# Reading substitutions in a nanobody against a DUF1488 protein

The target is a DUF1488 domain-containing protein from Hyphomicrobiales, possibly one domain of it.

Target sequence: MMAISFPNTSRSYDPLKRCVRFWGYDSTFEISFYLAEDALQKFSPQPQMDEAVSLSVFDGNRKRIERAAHAAYERQRRSFYMLSKADF

Starting nanobody, numbered sequentially rather than by an antibody scheme: QVQLQESGGGLVQAGGSLRLSCAVSGSIFNINLMGWYRQAPGKQREFVASITSGGSTNYRDSVKGRFTISRDNAKNTVYLQMNSLKPEDTAVYYCNAEKKKGRRSPDADDYWGQGTQVTVSS

Computed backbone of the complex, before any changes:
Amino acid sequence: MMAISFPNTSRSYDPLKRCVRFWGYDSTFEISFYLAEDALQKFSPQPQMDEAVSLSVFDGNRKRIERAAHAAYERQRRSFYMLSKADF
Amino acid sequence: QVQLQESGGGLVQAGGSLRLSCAVSGSIFNINLMGWYRQAPGKQREFVASITSGGSTNYRDSVKGRFTISRDNAKNTVYLQMNSLKPEDTAVYYCNAEKKKGRRSPDADDYWGQGTQVTVSS
């Protein structure tokens, strides 16, 4: 039985934090995830990581990102995670 | 409306310590995440540390074991204890608060302080 799911496929880019935000759910609890730019660069090295590129790279790697988010949640239950290249 | 005021920055020699404070005022309900970011001249702002309302923390790898984020709910204040400071830690440090807009919203309201300068000399 999976403890966390990702039914909300929304995501948003934060230019000051340089990350992509997305969410998972454990029953009614919302779990916040941030994907750092260094992970995006690991997936697809780019000279610039503006919003459009960051979201495109995120969308192309969503399954991989959600697996890492699931693994992080299973290791330690928190309500917030900052995923970096080290988590891939 | 949330207002953030940083303090505690200054000049310190390498190996020294500083403690930053971020006082939070205004409409503070639904603030789910507080954090510290830093920006050195000519560089982009980068994540340093964060703490949730429940006390869970995250750190940038380069500061793990040297920096500690904490919060005092009675004072509505978030702290960053900075030990074993290095010249590479020199930056303006910004406090950040995220206020959740909705249950499944991709958006959050972000609030930033004006920043406090930390300078680490060798």

Every structure and every effect on binding described here was predicted by computer, not measured.

## Round 1: D110Y

D110Y replaced an acid in the nanobody's CDR3 with a large aromatic residue. The starting design could not be placed reliably on the target, so D110 had no known partners. The variant ranked worse and was dropped. Its placement was also uncertain, leaving no contacts to explain the result.

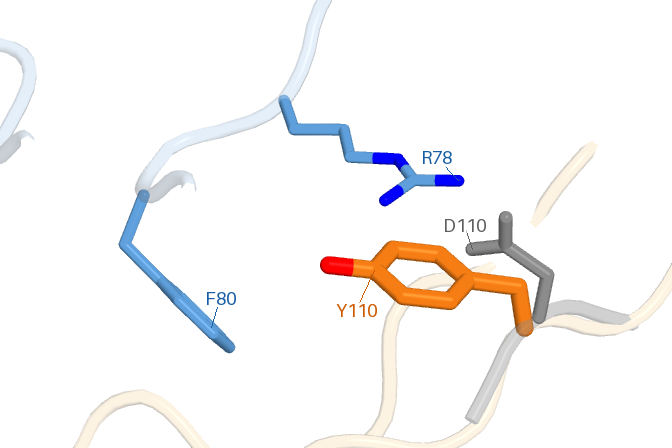
D110Y near target R78 and F80, with the old binder overlaid on the new pose, the old side chain gray, the new one orange and target residues blue. The close-ups each come from a single predicted structure, whose polar contacts are dashed; only those that persist from model to model count as bonds in the text.

## Round 2: A108Q

A108, also in CDR3 and without known partners, became a longer, polar glutamine. This design ranked better and became the parent sequence. Q108 grazed R21 on a target strand. An amide can accept hydrogen bonds from arginine, which may have helped, though so light a contact is thin evidence.

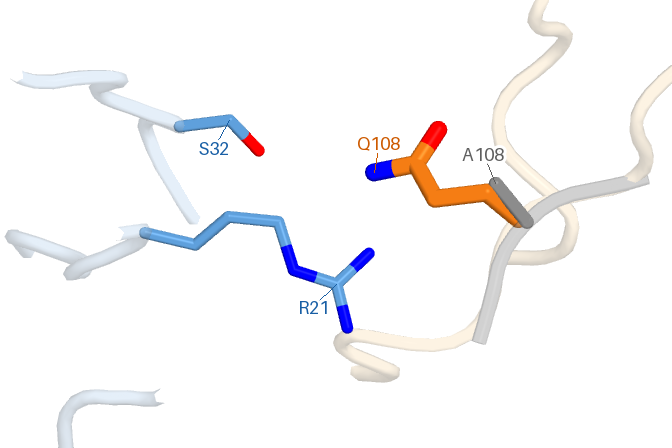
A108Q with target R21 and S32, the old binder overlaid on the new pose.

## Round 3: S105A

S105A removed the hydroxyl from a CDR3 serine that only brushed target E30. The ranking hardly moved, and the parent sequence stayed. A105 rested against target W23, and binder E98 gained a salt bridge to target R21, with no net benefit.

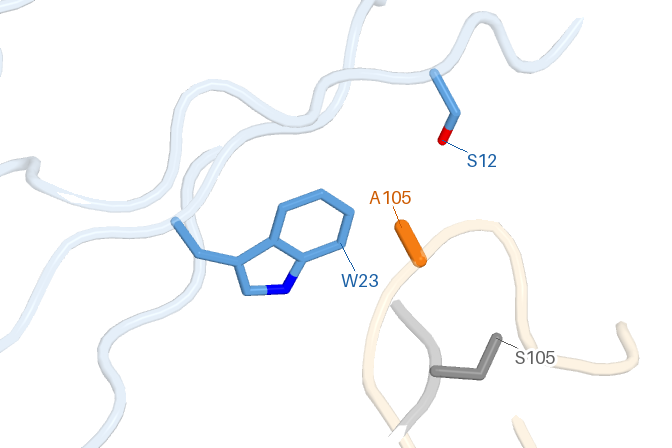
S105A with target S12 and W23, the old binder overlaid on the new pose.

## Round 4: K101V

K101 in CDR3, which had no consistent partner on the target, was exchanged for valine. The variant ranked about level with the parent sequence and was not kept. V101 also stayed clear of the target, probably explaining the tolerance. Elsewhere, binder E98 paired with target R21 and binder S105 hydrogen-bonded to target E30.

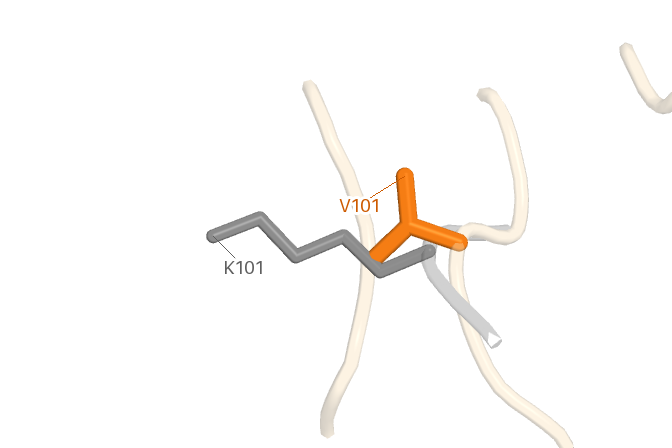
K101V, with the old binder overlaid on the new pose and no target residue near enough to draw.

## Round 5: L33Y

L33Y enlarged a CDR1 leucine that lay against target K17, Y34, F80 and M82. The result ranked far worse and was discarded. The nanobody no longer had a dependable placement, suggesting that this largely hydrophobic patch suited leucine better than a long, rigid ring with a polar tip.

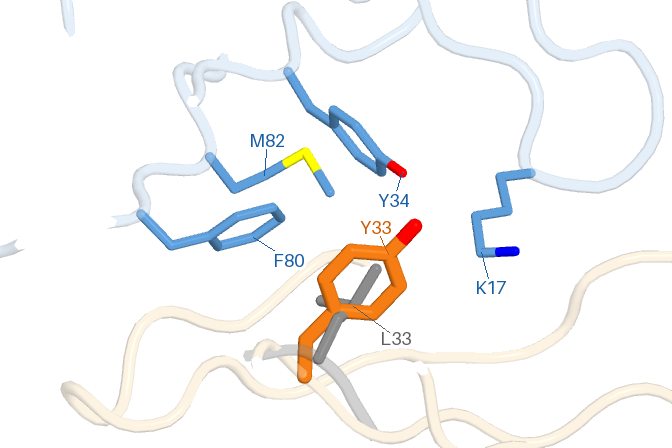
L33Y with target K17, Y34, F80 and M82, the variant overlaid on the earlier design's pose.

## Round 6: E98H

E98 in CDR3 formed a salt bridge with target K17 and a hydrogen bond with target Y34. With histidine in its place, the design ranked far worse, so glutamate stayed. The binding arrangement became uncertain. Histidine is shorter and usually neutral, and probably could not replace a carboxylate beside lysine.

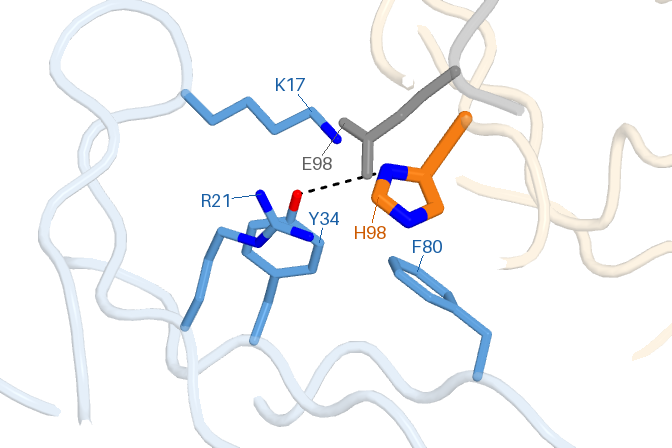
E98H with target K17, R21, Y34 and F80.

## Round 7: D110A

In the current parent sequence, D110 also formed a salt bridge with target K17, and D110A cut it back to a methyl group. This variant ranked far worse and was rejected. Again no reliable complex emerged. Together with round 6, this suggested that the loop residue K17 was an anchor best met by both acids.

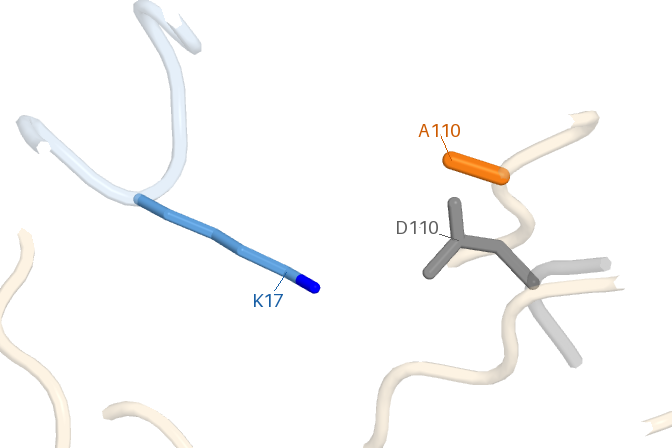
D110A with target K17.

## Round 8: R104N

R104N shortened and neutralized a CDR3 arginine that lightly contacted target T28 and E30. The ranking was essentially unchanged, and arginine was retained.

N104 leaned on target Y25, and its backbone hydrogen-bonded to E30. Binder R103 bonded to the target's T28 backbone and binder Q108 settled against target R21, but binder K100 also approached R21, bringing positive charges together. These gains and costs may have cancelled.

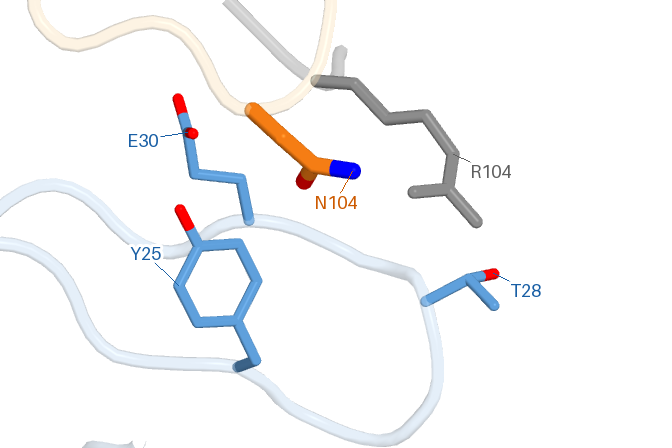
R104N with target Y25, T28 and E30.

## Round 9: P106D

P106 in CDR3 rested on target W23, and P106D exchanged its rigid ring for a small acid. The design ranked better, and D106 joined Q108 in the parent sequence.

D106 made no persistent target contact at this stage. Binder E98 gained the salt bridge to target R21, but that had also appeared without benefit in rounds 3 and 4. Removing proline may have let the loop settle differently, but the contacts alone did not explain the gain.

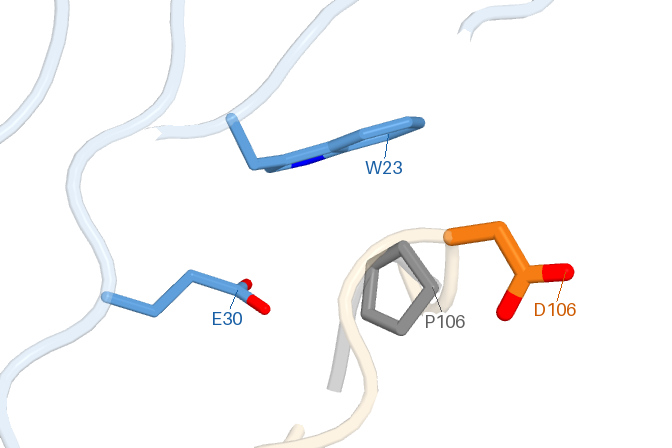
P106D with target W23 and E30.

## Round 10: S50G

S50G removed the side chain of a CDR2 serine in marginal contact with target M82. It ranked better and was carried forward.

The nanobody shifted on the target, leaving G50 just within reach of target F80. In the binder's framework, Q44 now lay against target R18 and hydrogen-bonded to it, while F47 met F80. Binder N32 lost F80, and binder L33 lost target K17 and M82. Glycine probably helped by making room for this new seating.

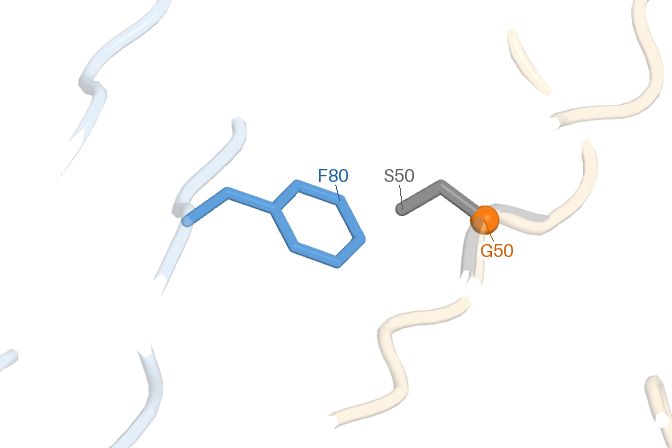
S50G with target F80, the old binder overlaid on the new pose.

## Round 11: N58Y

N58 in CDR2 lay against target R78 and F80 and hydrogen-bonded to the F80 backbone. Substituting tyrosine gave a design that ranked far worse and was set aside.

Y58 kept those contacts, but others broke: binder L33 left target Y34, binder F47 left F80, and binder S56 lost its hydrogen bond to the target's S79 backbone. The ring probably pushed its neighbors out of place. A substitution can preserve its own contacts and still damage the interface.

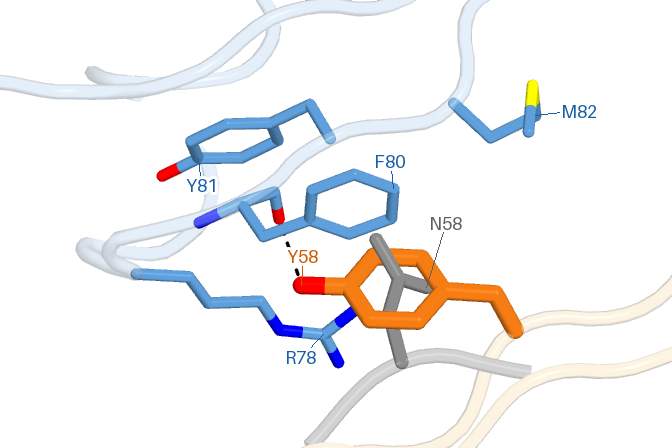
N58Y with target R78, F80, Y81 and M82.

## Round 12: T52I

T52I made a CDR2 threonine, which sat against target F80, larger and wholly nonpolar. The variant ranked far worse, and the parent sequence stood. I52 touched both S79 and F80, but binder S56 lost its bond to the S79 backbone. The added bulk may have held CDR2 away from this target loop.

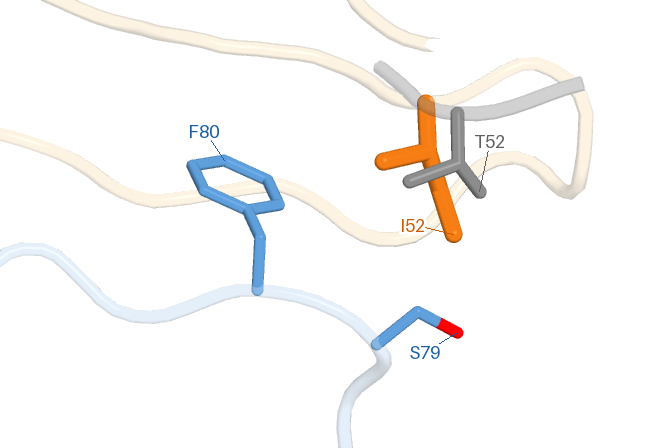
T52I with target S79 and F80.

## Round 13: E98Q

By now E98 formed salt bridges with target K17 and R21, besides lying against Y34 and hydrogen-bonding to it. E98Q preserved its shape while removing its charge. The design ranked far worse and was abandoned. Of those contacts, Q98 kept only the hydrogen bond. This was a cleaner test than histidine, and it pointed to negative charge as the key property.

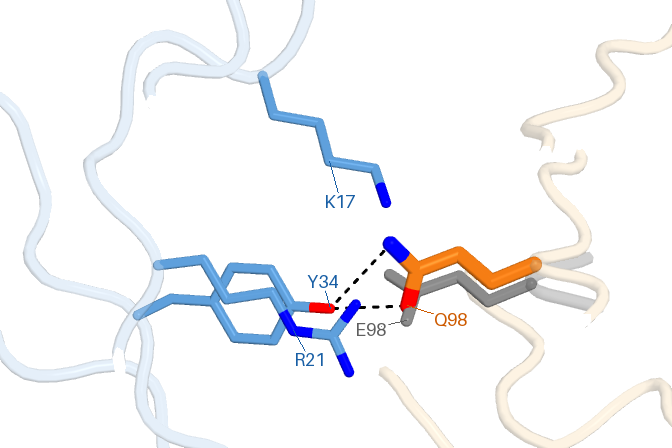
E98Q with target K17, R21 and Y34.

## Round 14: S105R

S105, peripheral in round 3, now hydrogen-bonded to target N8, Y25 and E30 and rested on W23. With arginine there, the design ranked worse, so serine remained. R105 kept W23 and Y25 but lost the bonds to N8 and E30, forming no salt bridge despite the nearby acid. It was probably too long for the site.

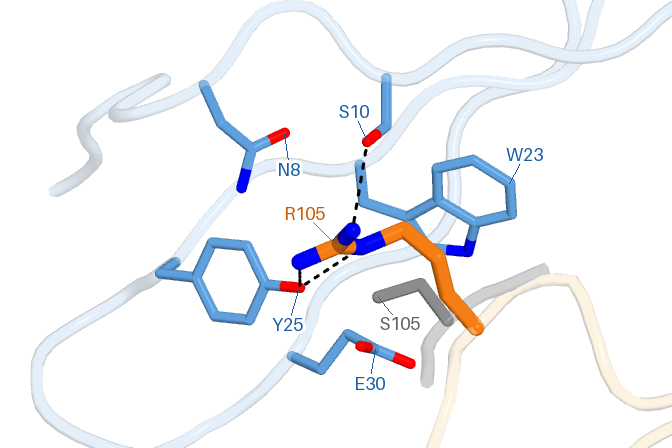
S105R with target N8, S10, W23, Y25 and E30.

## Round 15: S105T

S105T added only a methyl group to the same serine, with its bonds to target N8, Y25 and E30. This variant also ranked worse and was not adopted. T105 bonded to Y25 and E30 and pressed against W23 and E30, but lost N8. The site seemed to favor a small residue, which also fitted the earlier tolerance of alanine, before these bonds had formed.

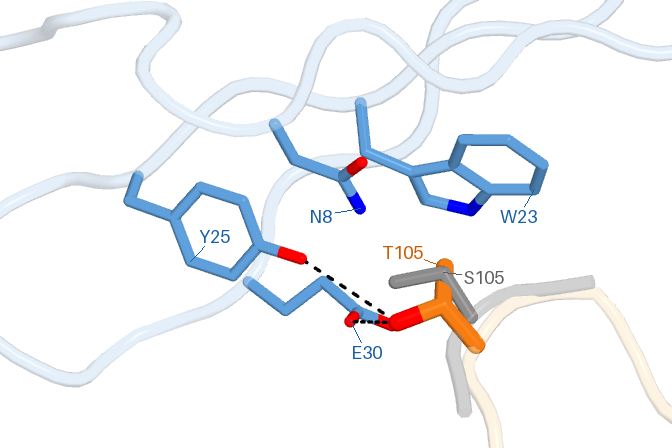
S105T with target N8, W23, Y25 and E30.

## Round 16: T52S

T52S removed a methyl group from the threonine lying against target F80. The design ranked better and became the parent sequence. S52 kept that contact and added a hydrogen bond to target S79, although binder F47 lost touch with F80. Alongside the isoleucine result, this suggested a tight space best filled by a small polar side chain.

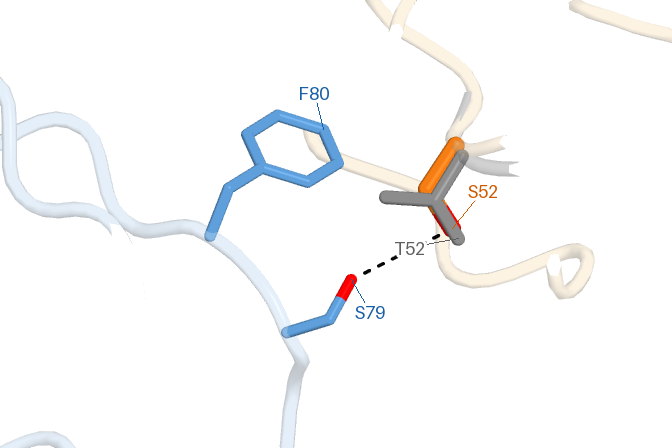
T52S with target S79 and F80.

## Round 17: L33Y

L33Y was tried again in the updated parent sequence, where L33 contacted target Y34 and F80. Once more it ranked far worse, and leucine was kept. Y33 retained F80 but lost Y34. Binder F47 regained F80, while binder S52 lost it and binder S105 lost its bond to target N8. Tyrosine seemed too bulky in either setting.

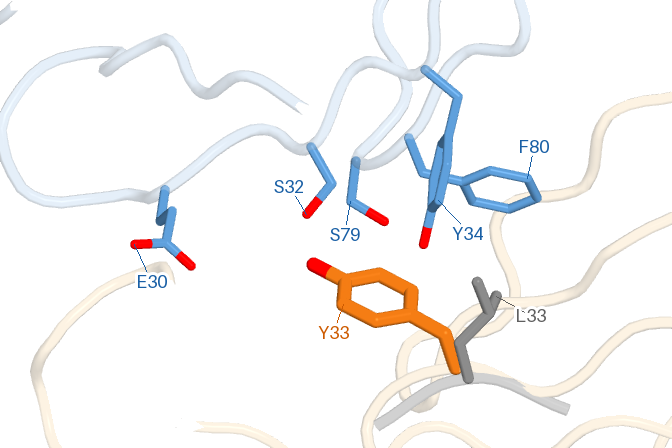
L33Y with target E30, S32, Y34, S79 and F80.

## What the target wants from a binder

The best design came from round 16 and carried S50G, T52S, P106D and A108Q. It ranked far better than the start and had a confidently predicted interface.

Final sequence: QVQLQESGGGLVQAGGSLRLSCAVSGSIFNINLMGWYRQAPGKQREFVAGISSGGSTNYRDSVKGRFTISRDNAKNTVYLQMNSLKPEDTAVYYCNAEKKKGRRSDDQDDYWGQGTQVTVSS

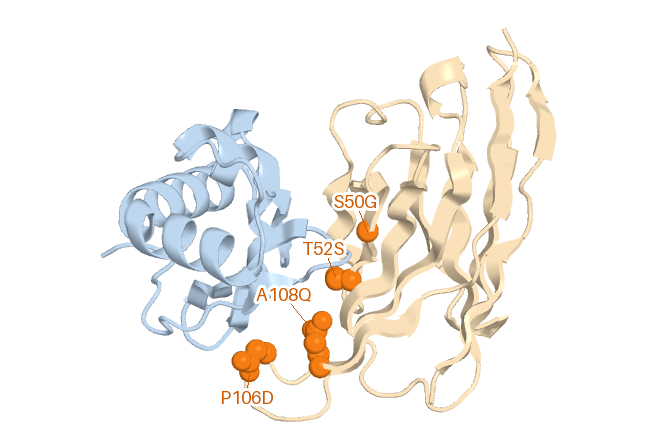
The final complex, with the target pale blue, the binder pale orange and side chains that differ from the start as orange spheres.

The predictions favor acids facing the target's basic residues. Binder E98 paired with K17 and R21, and binder D110 with K17, despite lying near the target's acidic D14. Binder Q108 added a hydrogen bond to R21. The target's K17 was further surrounded by binder Y37, N96 and W112, which were never varied.

Around target Y34 and R78 to F80, the predictions favor modest size: leucine at binder position 33, glycine at 50, serine at 52 and asparagine at 58. These accompanied hydrogen bonds from CDR2 to the target's backbone. At binder position 105, they favor a serine that can reach target N8, Y25 and E30. Beside it they prefer aspartate to proline at 106, where D106 finally rested on target W23.

The substitutions to avoid, on these predictions, are those that neutralize binder E98 or D110, or add bulk at 33, 52, 58 or 105.